Biochemist: The target is a transposase from Eikenella, possibly just one domain of it: MIDSDKELIHNQKLLQTISGVGKTTAAWLLSVLVDIDKFENSKKLISYLGLSPVIKDSGTSVRQAKISKMGDKKVRKALYYPARAACLRSKLWRPWFEQKIKQGKHPKQVYILMMCKIVKYAYAVIKTGQPFDENRHKPA

The starting binder is a nanobody, numbered sequentially along its chain rather than by an antibody scheme: QVQLVESGGGLVQAGGSLRLSCAASGFTIDVGRLAWYRQAPGKEREWVAAINLGTGGTKYADSVKGRFTISRDNAKNTVYLQMNSLKPEDTAVYYCYVYLGDNYWGQGTQVTVSA

A model of the two together, with the target as the first chain:
Amino acid sequence: MIDSDKELIHNQKLLQTISGVGKTTAAWLLSVLVDIDKFENSKKLISYLGLSPVIKDSGTSVRQAKISKMGDKKVRKALYYPARAACLRSKLWRPWFEQKIKQGKHPKQVYILMMCKIVKYAYAVIKTGQPFDENRHKPA
Amino acid sequence: QVQLVESGGGLVQAGGSLRLSCAASGFTIDVGRLAWYRQAPGKEREWVAAINLGTGGTKYADSVKGRFTISRDNAKNTVYLQMNSLKPEDTAVYYCYVYLGDNYWGQGTQVTVSA
């Protein structure tokens, strides 16, 4: 087996440990993360993808000049609906989603936050070589 | 805790070789991903090479493929960058980097390649 094939299989397995990330989303993430070393941290990767992790009142927190100019359709196709499905159907993320709604966040803002979380956790599992663990990755 | 210390930089003639060392402390180099970056004066820091410490897999930037080799010695908790066939454009400060939930950078070691 070629060493690159072993790394791809390993990384795809790691990505799928993230709750809400299925085979298709993991494959897309893997294609983006082939260049993971070009990004010094997950914030730079998120910025490169044209996502904004900052939430503001009134649902204007997604500043997507890069998304709309850098192929926002591809990023949206790859992550938005998997993120929405994770928010609505994942046993781990549904309670988090509902809490954000109770706090007054607009659902679309929360889906974009979930897109950022997926990218952040994808970056972490690839960089650390450790599977996703909700306790290890939980906010304080 | 987590600390990375680079060494092995210096002045070398074009065509020469250097081996950089990244001594790690506060964690064991048997999981994670360690990378070398470099920064020439007035330029942005750029990635050079990486090693997956769990699988042993390596990757290189196109500009250094075939000339640089990243390796490790787990007994010494140290990662190496062997740089062969050096060119003046390889002149830069070289940094060792690891992500372990937070970003850890070494202080850098200067490599200067004279024509």
């Amino acid at each position: 087996m070629i060493d690159s094939d072993k790394e791809l299989i390993h990384n795809q397995k790691l990505l799928q440990t993230i709750s809400g990330v299925g085979k298709t989303t993991a494959a897309w993430l893997l294609s983006v993360l082939v260049d993971i070393d070009k990004f010094e941290n997950s914030k730079k990767l998120i910025s490169y993808l044209g996502l904004s992790p900052v939430i503001k009142d009134s649902g204007t927190s997604v500043r997507q000049a890069k998304i709309s100019k850098m192929g926002d359709k591809k990023v949206r196709k790859a992550l938005y609906y998997p993120a929405r499905a994770a928010c609505l159907r994942s046993k781990l993320w549904r309670p988090w989603f509902e809490q954000k709604i109770k706090q007054g966040k607009h659902p679309k803002q929360v889906y974009i936050l979930m897109m950022c979380k997926i990218v952040k956790y994808a970056y972490a599992v690839i960089k650390t070589g450790q599977p996703f663990d909700e306790n290890r990755h939980k906010p304080a | 805790q987590v600390q990375l210390v680079e060494s092995g930089g210096g002045l070398v003639q074009a065509g020469g070789s250097l081996r950089l060392s990244c001594a790690a402390s506060g964690f064991t180099i048997d999981v994670g991903r360690l990378a070398w970056y470099r920064q020439a004066p007035g330029k942005e820091r750029e990635w050079v090479a990486a090693i997956n410490l769990g699988t042993g897999g390596t990757k290189y930037a196109d500009s250094v493929k075939g000339r640089f080799t990243i390796s490790r010695d787990n007994a010494k908790n140290t990662v190496y960058l062997q740089m062969n066939s050096l060119k003046p454009e390889d002149t830069a400060v070289y940094y060792c980097y690891v992500y372990l939930g937070d970003n850890y950078w070494g202080q850098g070691t200067q490599v200067t390649v004279s024509a």

How does it sit?

Structural biologist: Every structure and outcome here is computed, and none is measured. In the binder's CDR1, R33 forms salt bridges with target E7 and D37, while the backbones of G32 and R33 hydrogen-bond to those of target T128 and K127. CDR2 reaches target E7 and V34, and CDR3 tyrosines lie against the helix carrying K127. Framework residues Y37, W47 and W105 meet target D37 or E40. Each trial is compared with the reference, the best design so far.

Biochemist: The first trial pairs V31G with R33Y in CDR1. V31 grazes target T128 and Q130, and R33 holds those salt bridges. Is that a predicted gain or loss?

Structural biologist: Seemingly a large loss. No reliable binding pose emerges. Removing a positive charge between two acids is a plausible cause, but glycine could also loosen the loop, and the swaps can't be separated.

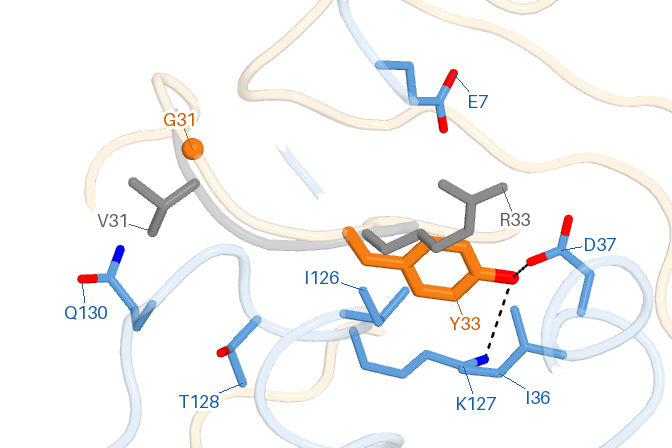
R33Y and V31G near target E7, D37, K127 and T128, with old side chains gray, new ones orange and target residues blue. Throughout, dashed lines are the polar contacts of just the one model drawn; the text counts only contacts that most of the models share.

Biochemist: N52 in CDR2 rests against target E7. Is N52K predicted to improve on the reference?

Structural biologist: No, it's a big step backward, with no dependable placement. Lysine complements glutamate in charge, but may be too long for this spot.

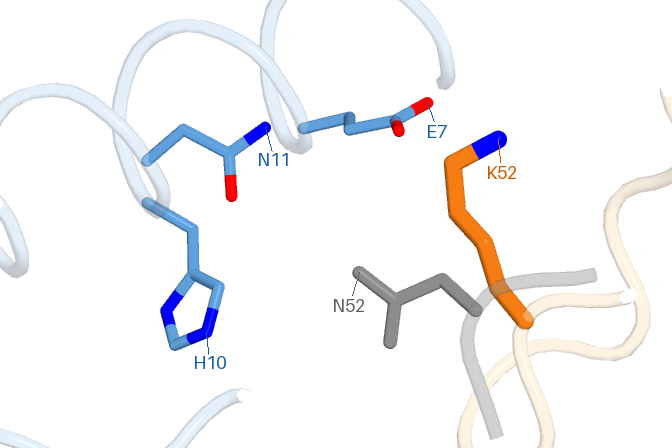
N52K beside target E7, H10 and N11.

Biochemist: Would N52F, putting a ring at that E7 contact, improve the modelled binding?

Structural biologist: No, a major setback. The model can't settle on a complex. Phenylalanine probably crowds the site, and it offers the acid no hydrogen bond.

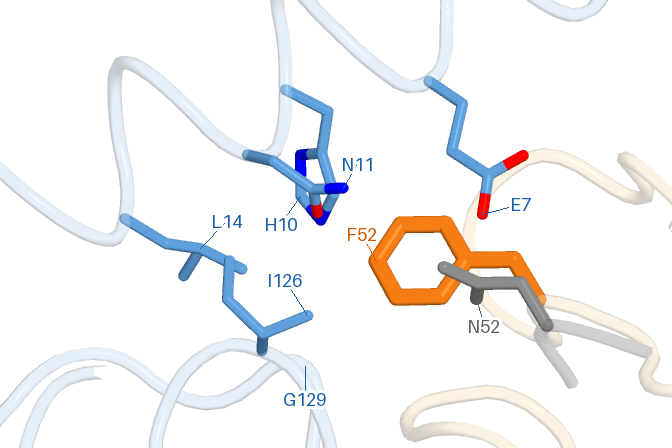
N52F with target E7, H10, N11 and I126.

Biochemist: G57, also in CDR2, only brushes target E7. Does G57K gain or lose in the prediction?

Structural biologist: It loses, and its position on the target is uncertain. Nearby acid evidently isn't enough; a long side chain may not fit here.

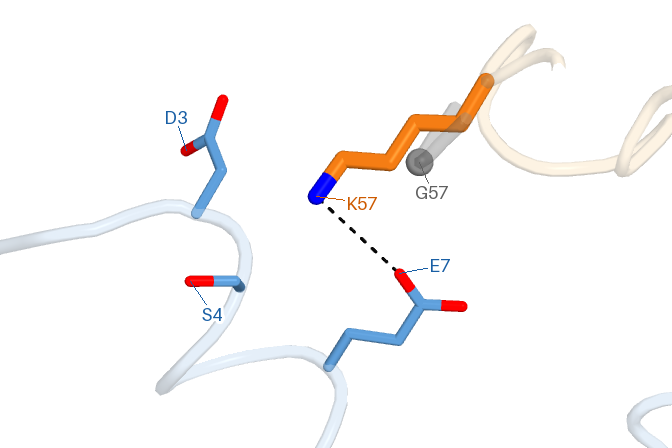
G57K near target D3, S4 and E7.

Biochemist: Is N52W, replacing the asparagine against target E7, an expected improvement?

Structural biologist: No, a long step backward, again without a trustworthy pose. The even larger ring fits the idea that space is limited.

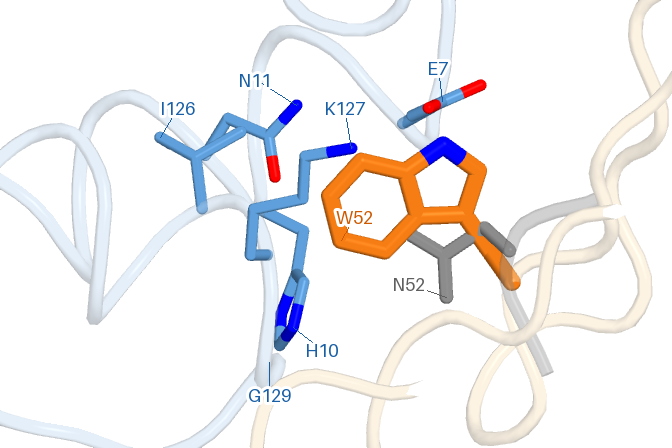
N52W among target E7, H10, N11 and K127.

Biochemist: Would N52R at the same E7 contact give us a better predicted binder?

Structural biologist: No, a severe setback, with no convincing complex. Charged and aromatic replacements all fare badly, and all are bigger than asparagine, so size is the likeliest common cause.

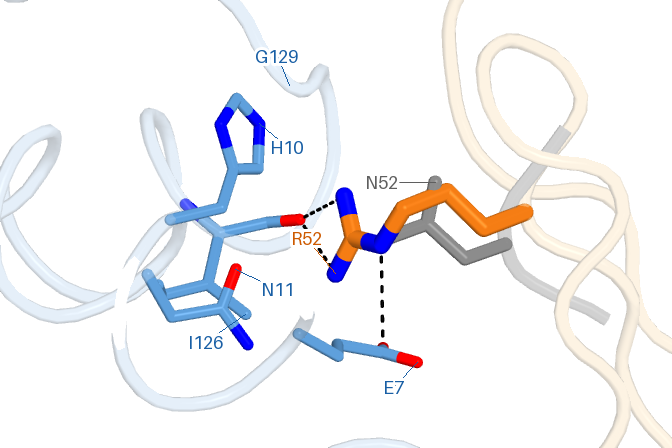
N52R beside target E7, H10 and N11.

Biochemist: L100 in CDR3 makes no consistent target contact. Is L100W a computed gain or loss?

Structural biologist: Seemingly a gain, and it joins the reference. Tryptophan lies against target T128 and Q130, where the helix gives way to a loop. Its broad ring probably covers surface that leucine can't reach.

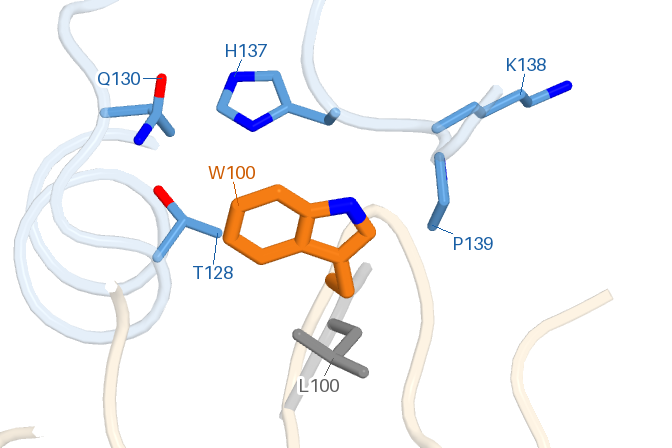
L100W with target T128, Q130 and P139.

Biochemist: A50 in CDR2 lightly touches target D37. Is A50E predicted to do better than the reference?

Structural biologist: No, much worse, and it can't be placed with confidence. Glutamate would bring bulk and negative charge next to an aspartate, and either could be responsible.

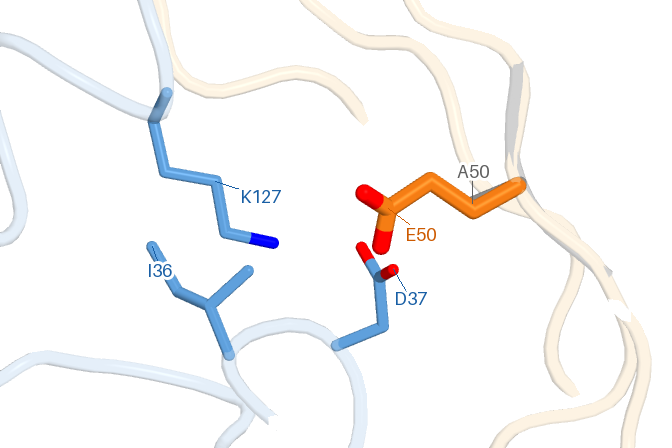
A50E, laid onto the earlier design's pose, near target I36, D37 and K127.

Biochemist: Y99 in CDR3 nestles against target Y123, A124, K127 and T128. Would Y99S improve predicted binding?

Structural biologist: No, a heavy setback, leaving no well-defined pose. Serine keeps a hydroxyl but presumably can't fill the space that the ring covers along the helix.

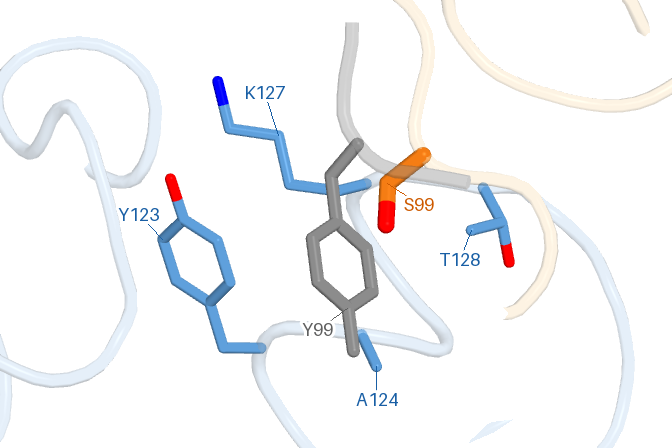
Y99S facing target Y123, A124, K127 and T128.

Biochemist: W100 now leans on target T128 and Q130. Is W100D a gain or a loss in the model?

Structural biologist: Seemingly a loss. Aspartate only skims T128, which supports the idea that tryptophan helps through its reach and area.

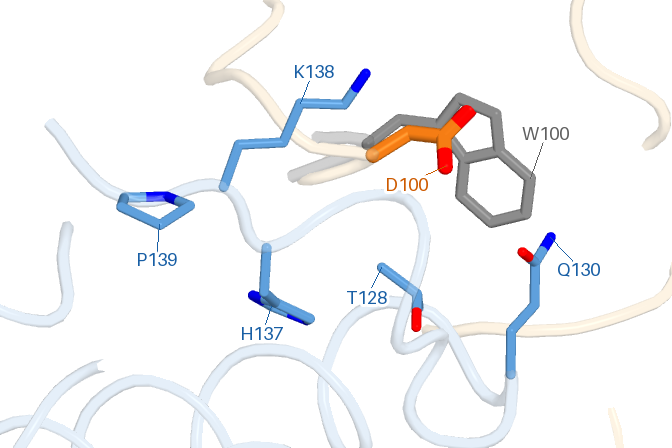
W100D near target T128 and Q130.

Biochemist: Take V31T together with G57A. In the reference, V31 sits against target G129, and G57 has no stable contact. Is the pair a predicted improvement?

Structural biologist: Yes, an improvement, and both swaps carry forward. T31 hydrogen-bonds to target Q130 and the backbone of T128, while A57 rests on target E7. Threonine adds a hydroxyl within roughly valine's shape, and alanine adds just a methyl. This trial alone can't divide the credit.

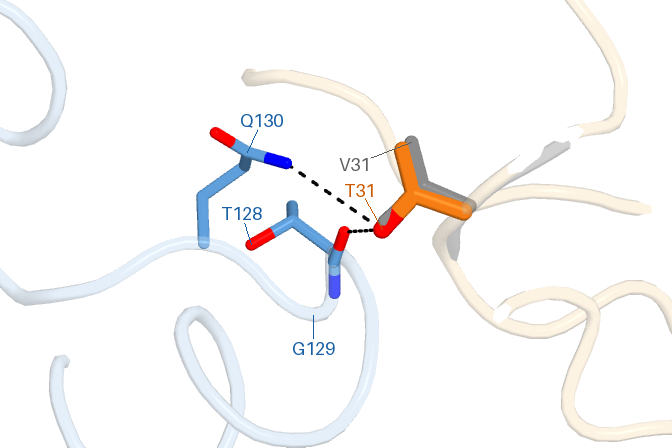
V31T beside target T128, G129 and Q130.

Biochemist: Y97 in CDR3 hydrogen-bonds to target Y123 and the backbone of E40. Would adopting Y97W improve the computed binding?

Structural biologist: No, a serious setback, with no credible docking. Tryptophan lacks the hydroxyl that probably makes those bonds, and its wider ring may not fit.

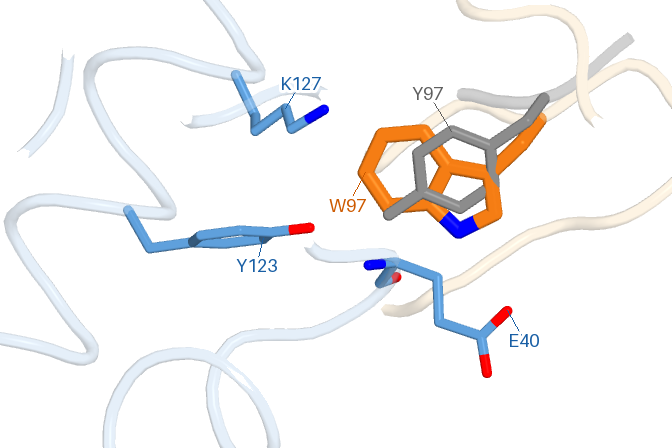
Y97W among target E40, Y123 and K127.

Biochemist: G32 in CDR1 makes a backbone hydrogen bond with target T128. Is G32A an expected gain or loss?

Structural biologist: Seemingly a gain, so it enters the reference. A32 only grazes target K127 and T128, and that backbone bond no longer shows, though T31 now also touches target G129. The contacts don't explain the gain well; alanine may steady the loop.

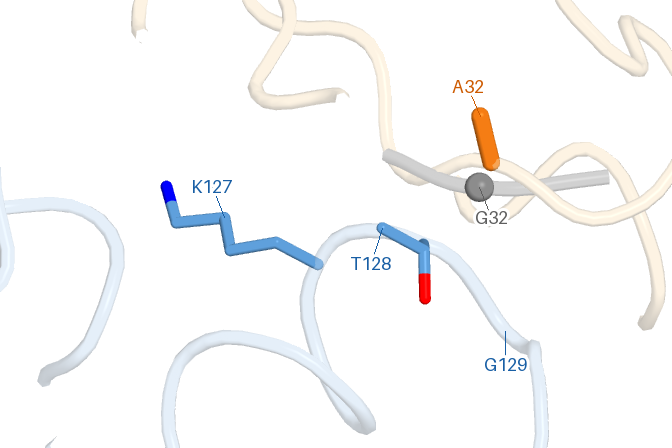
G32A beside target K127, T128 and G129.

Biochemist: R33 still has its salt bridges to target E7 and D37 and its contacts with K127. Is R33Q predicted to be an improvement?

Structural biologist: No, a step backward. Glutamine keeps the backbone bond to K127 but has only neutral hydrogen bonds to the acids. Binder K59 trades its bond to target V34 for a salt bridge with D37, apparently without making up the difference. Charge at 33 seems to matter.

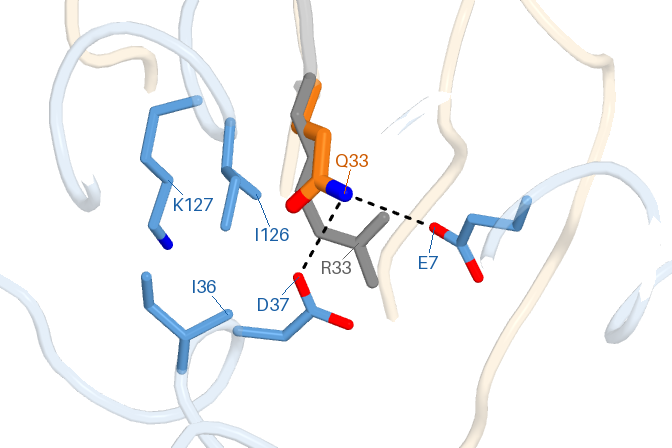
R33Q with target E7, D37 and K127.

Biochemist: T31 bonds to target T128 and Q130 and touches G129. Would T31V give a stronger predicted binder?

Structural biologist: No, a large setback. Valine makes only glancing contact with all three, although binder W100 picks up target P139. With a single swap of similar size, the hydroxyl looks important, at least with alanine at 32.

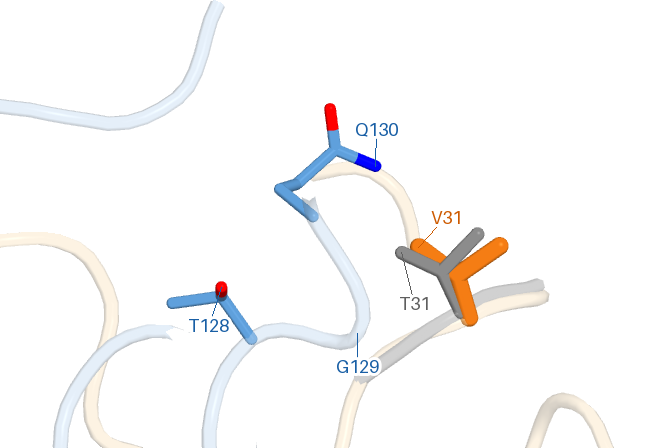
T31V beside target T128, G129 and Q130.

Biochemist: Consider A57E with W100Y. A57 rests on target E7, and W100 on T128 and Q130. Gain or loss, as modelled?

Structural biologist: Seemingly a steep loss. E57 still touches E7, bringing like charges together. Y100 scarcely reaches T128, and binder Y99 loses contact with target Y123. Repulsion and reduced packing could both contribute, so neither swap takes the blame alone.

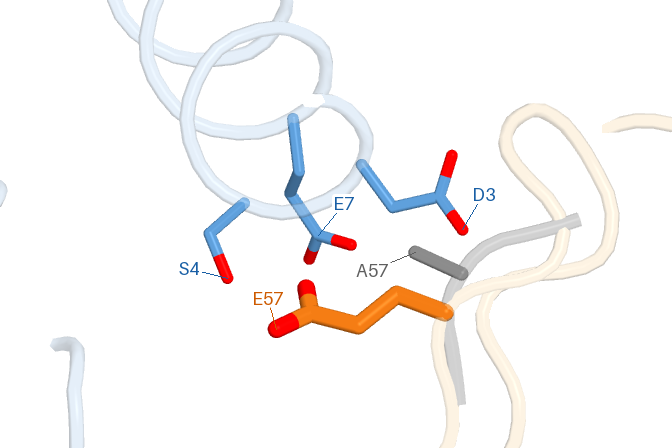
A57E near target D3, S4 and E7.

Biochemist: Y99 lies along target Y123, A124, K127 and T128. Is Y99F predicted to improve on the reference?

Structural biologist: No, it's roughly equal, and tyrosine stays. Phenylalanine keeps the same contacts. Together with the serine result, that suggests the ring matters here and the hydroxyl is dispensable.

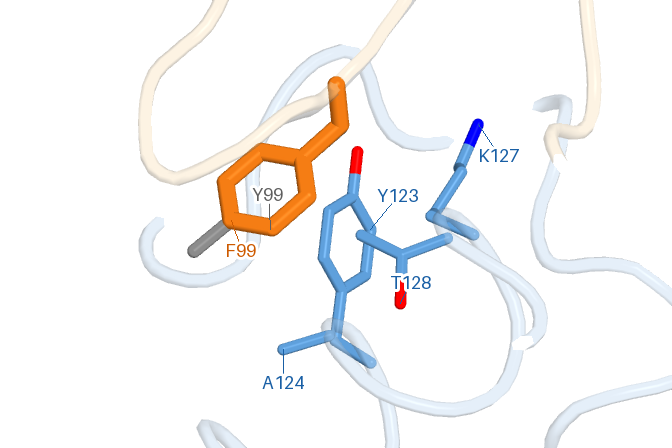
Y99F against target Y123, A124, K127 and T128.

Biochemist: Which design comes out best overall?

Structural biologist: The one carrying V31T, G32A, G57A and L100W. It is predicted to bind far better than the start, with moderate confidence in its interface: QVQLVESGGGLVQAGGSLRLSCAASGFTIDTARLAWYRQAPGKEREWVAAINLGTGATKYADSVKGRFTISRDNAKNTVYLQMNSLKPEDTAVYYCYVYWGDNYWGQGTQVTVSA

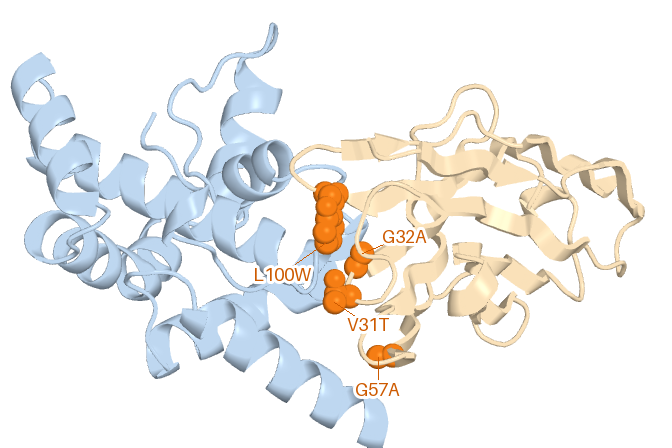
The whole final complex, with the target pale blue, the binder pale orange and side chains that differ from the start as orange spheres.

Biochemist: So what does this target want from a binder?

Structural biologist: The predictions favor a grip on two neighbouring patches. At the target's acidic E7 and D37, they favor a positive arginine at binder position 33, with compact residues nearby: asparagine at 52 and alanine at 50 and 57, though A57 is never tested alone. Along target Y123 to Q130, they favor a hydrogen-bonding threonine at 31, alanine at 32, tyrosine or phenylalanine at 99 and tryptophan at 100. Tyrosine at 97 links target Y123 to E40, while framework residues, unchanged throughout, add contacts at D37 and E40.

They disfavor long or bulky side chains at 52 and lysine at 57, however inviting the charge looks. Also best avoided are new acids facing E7 or D37, small polar residues at 99 or 100, and swaps that remove the hydroxyl at 31 or 97.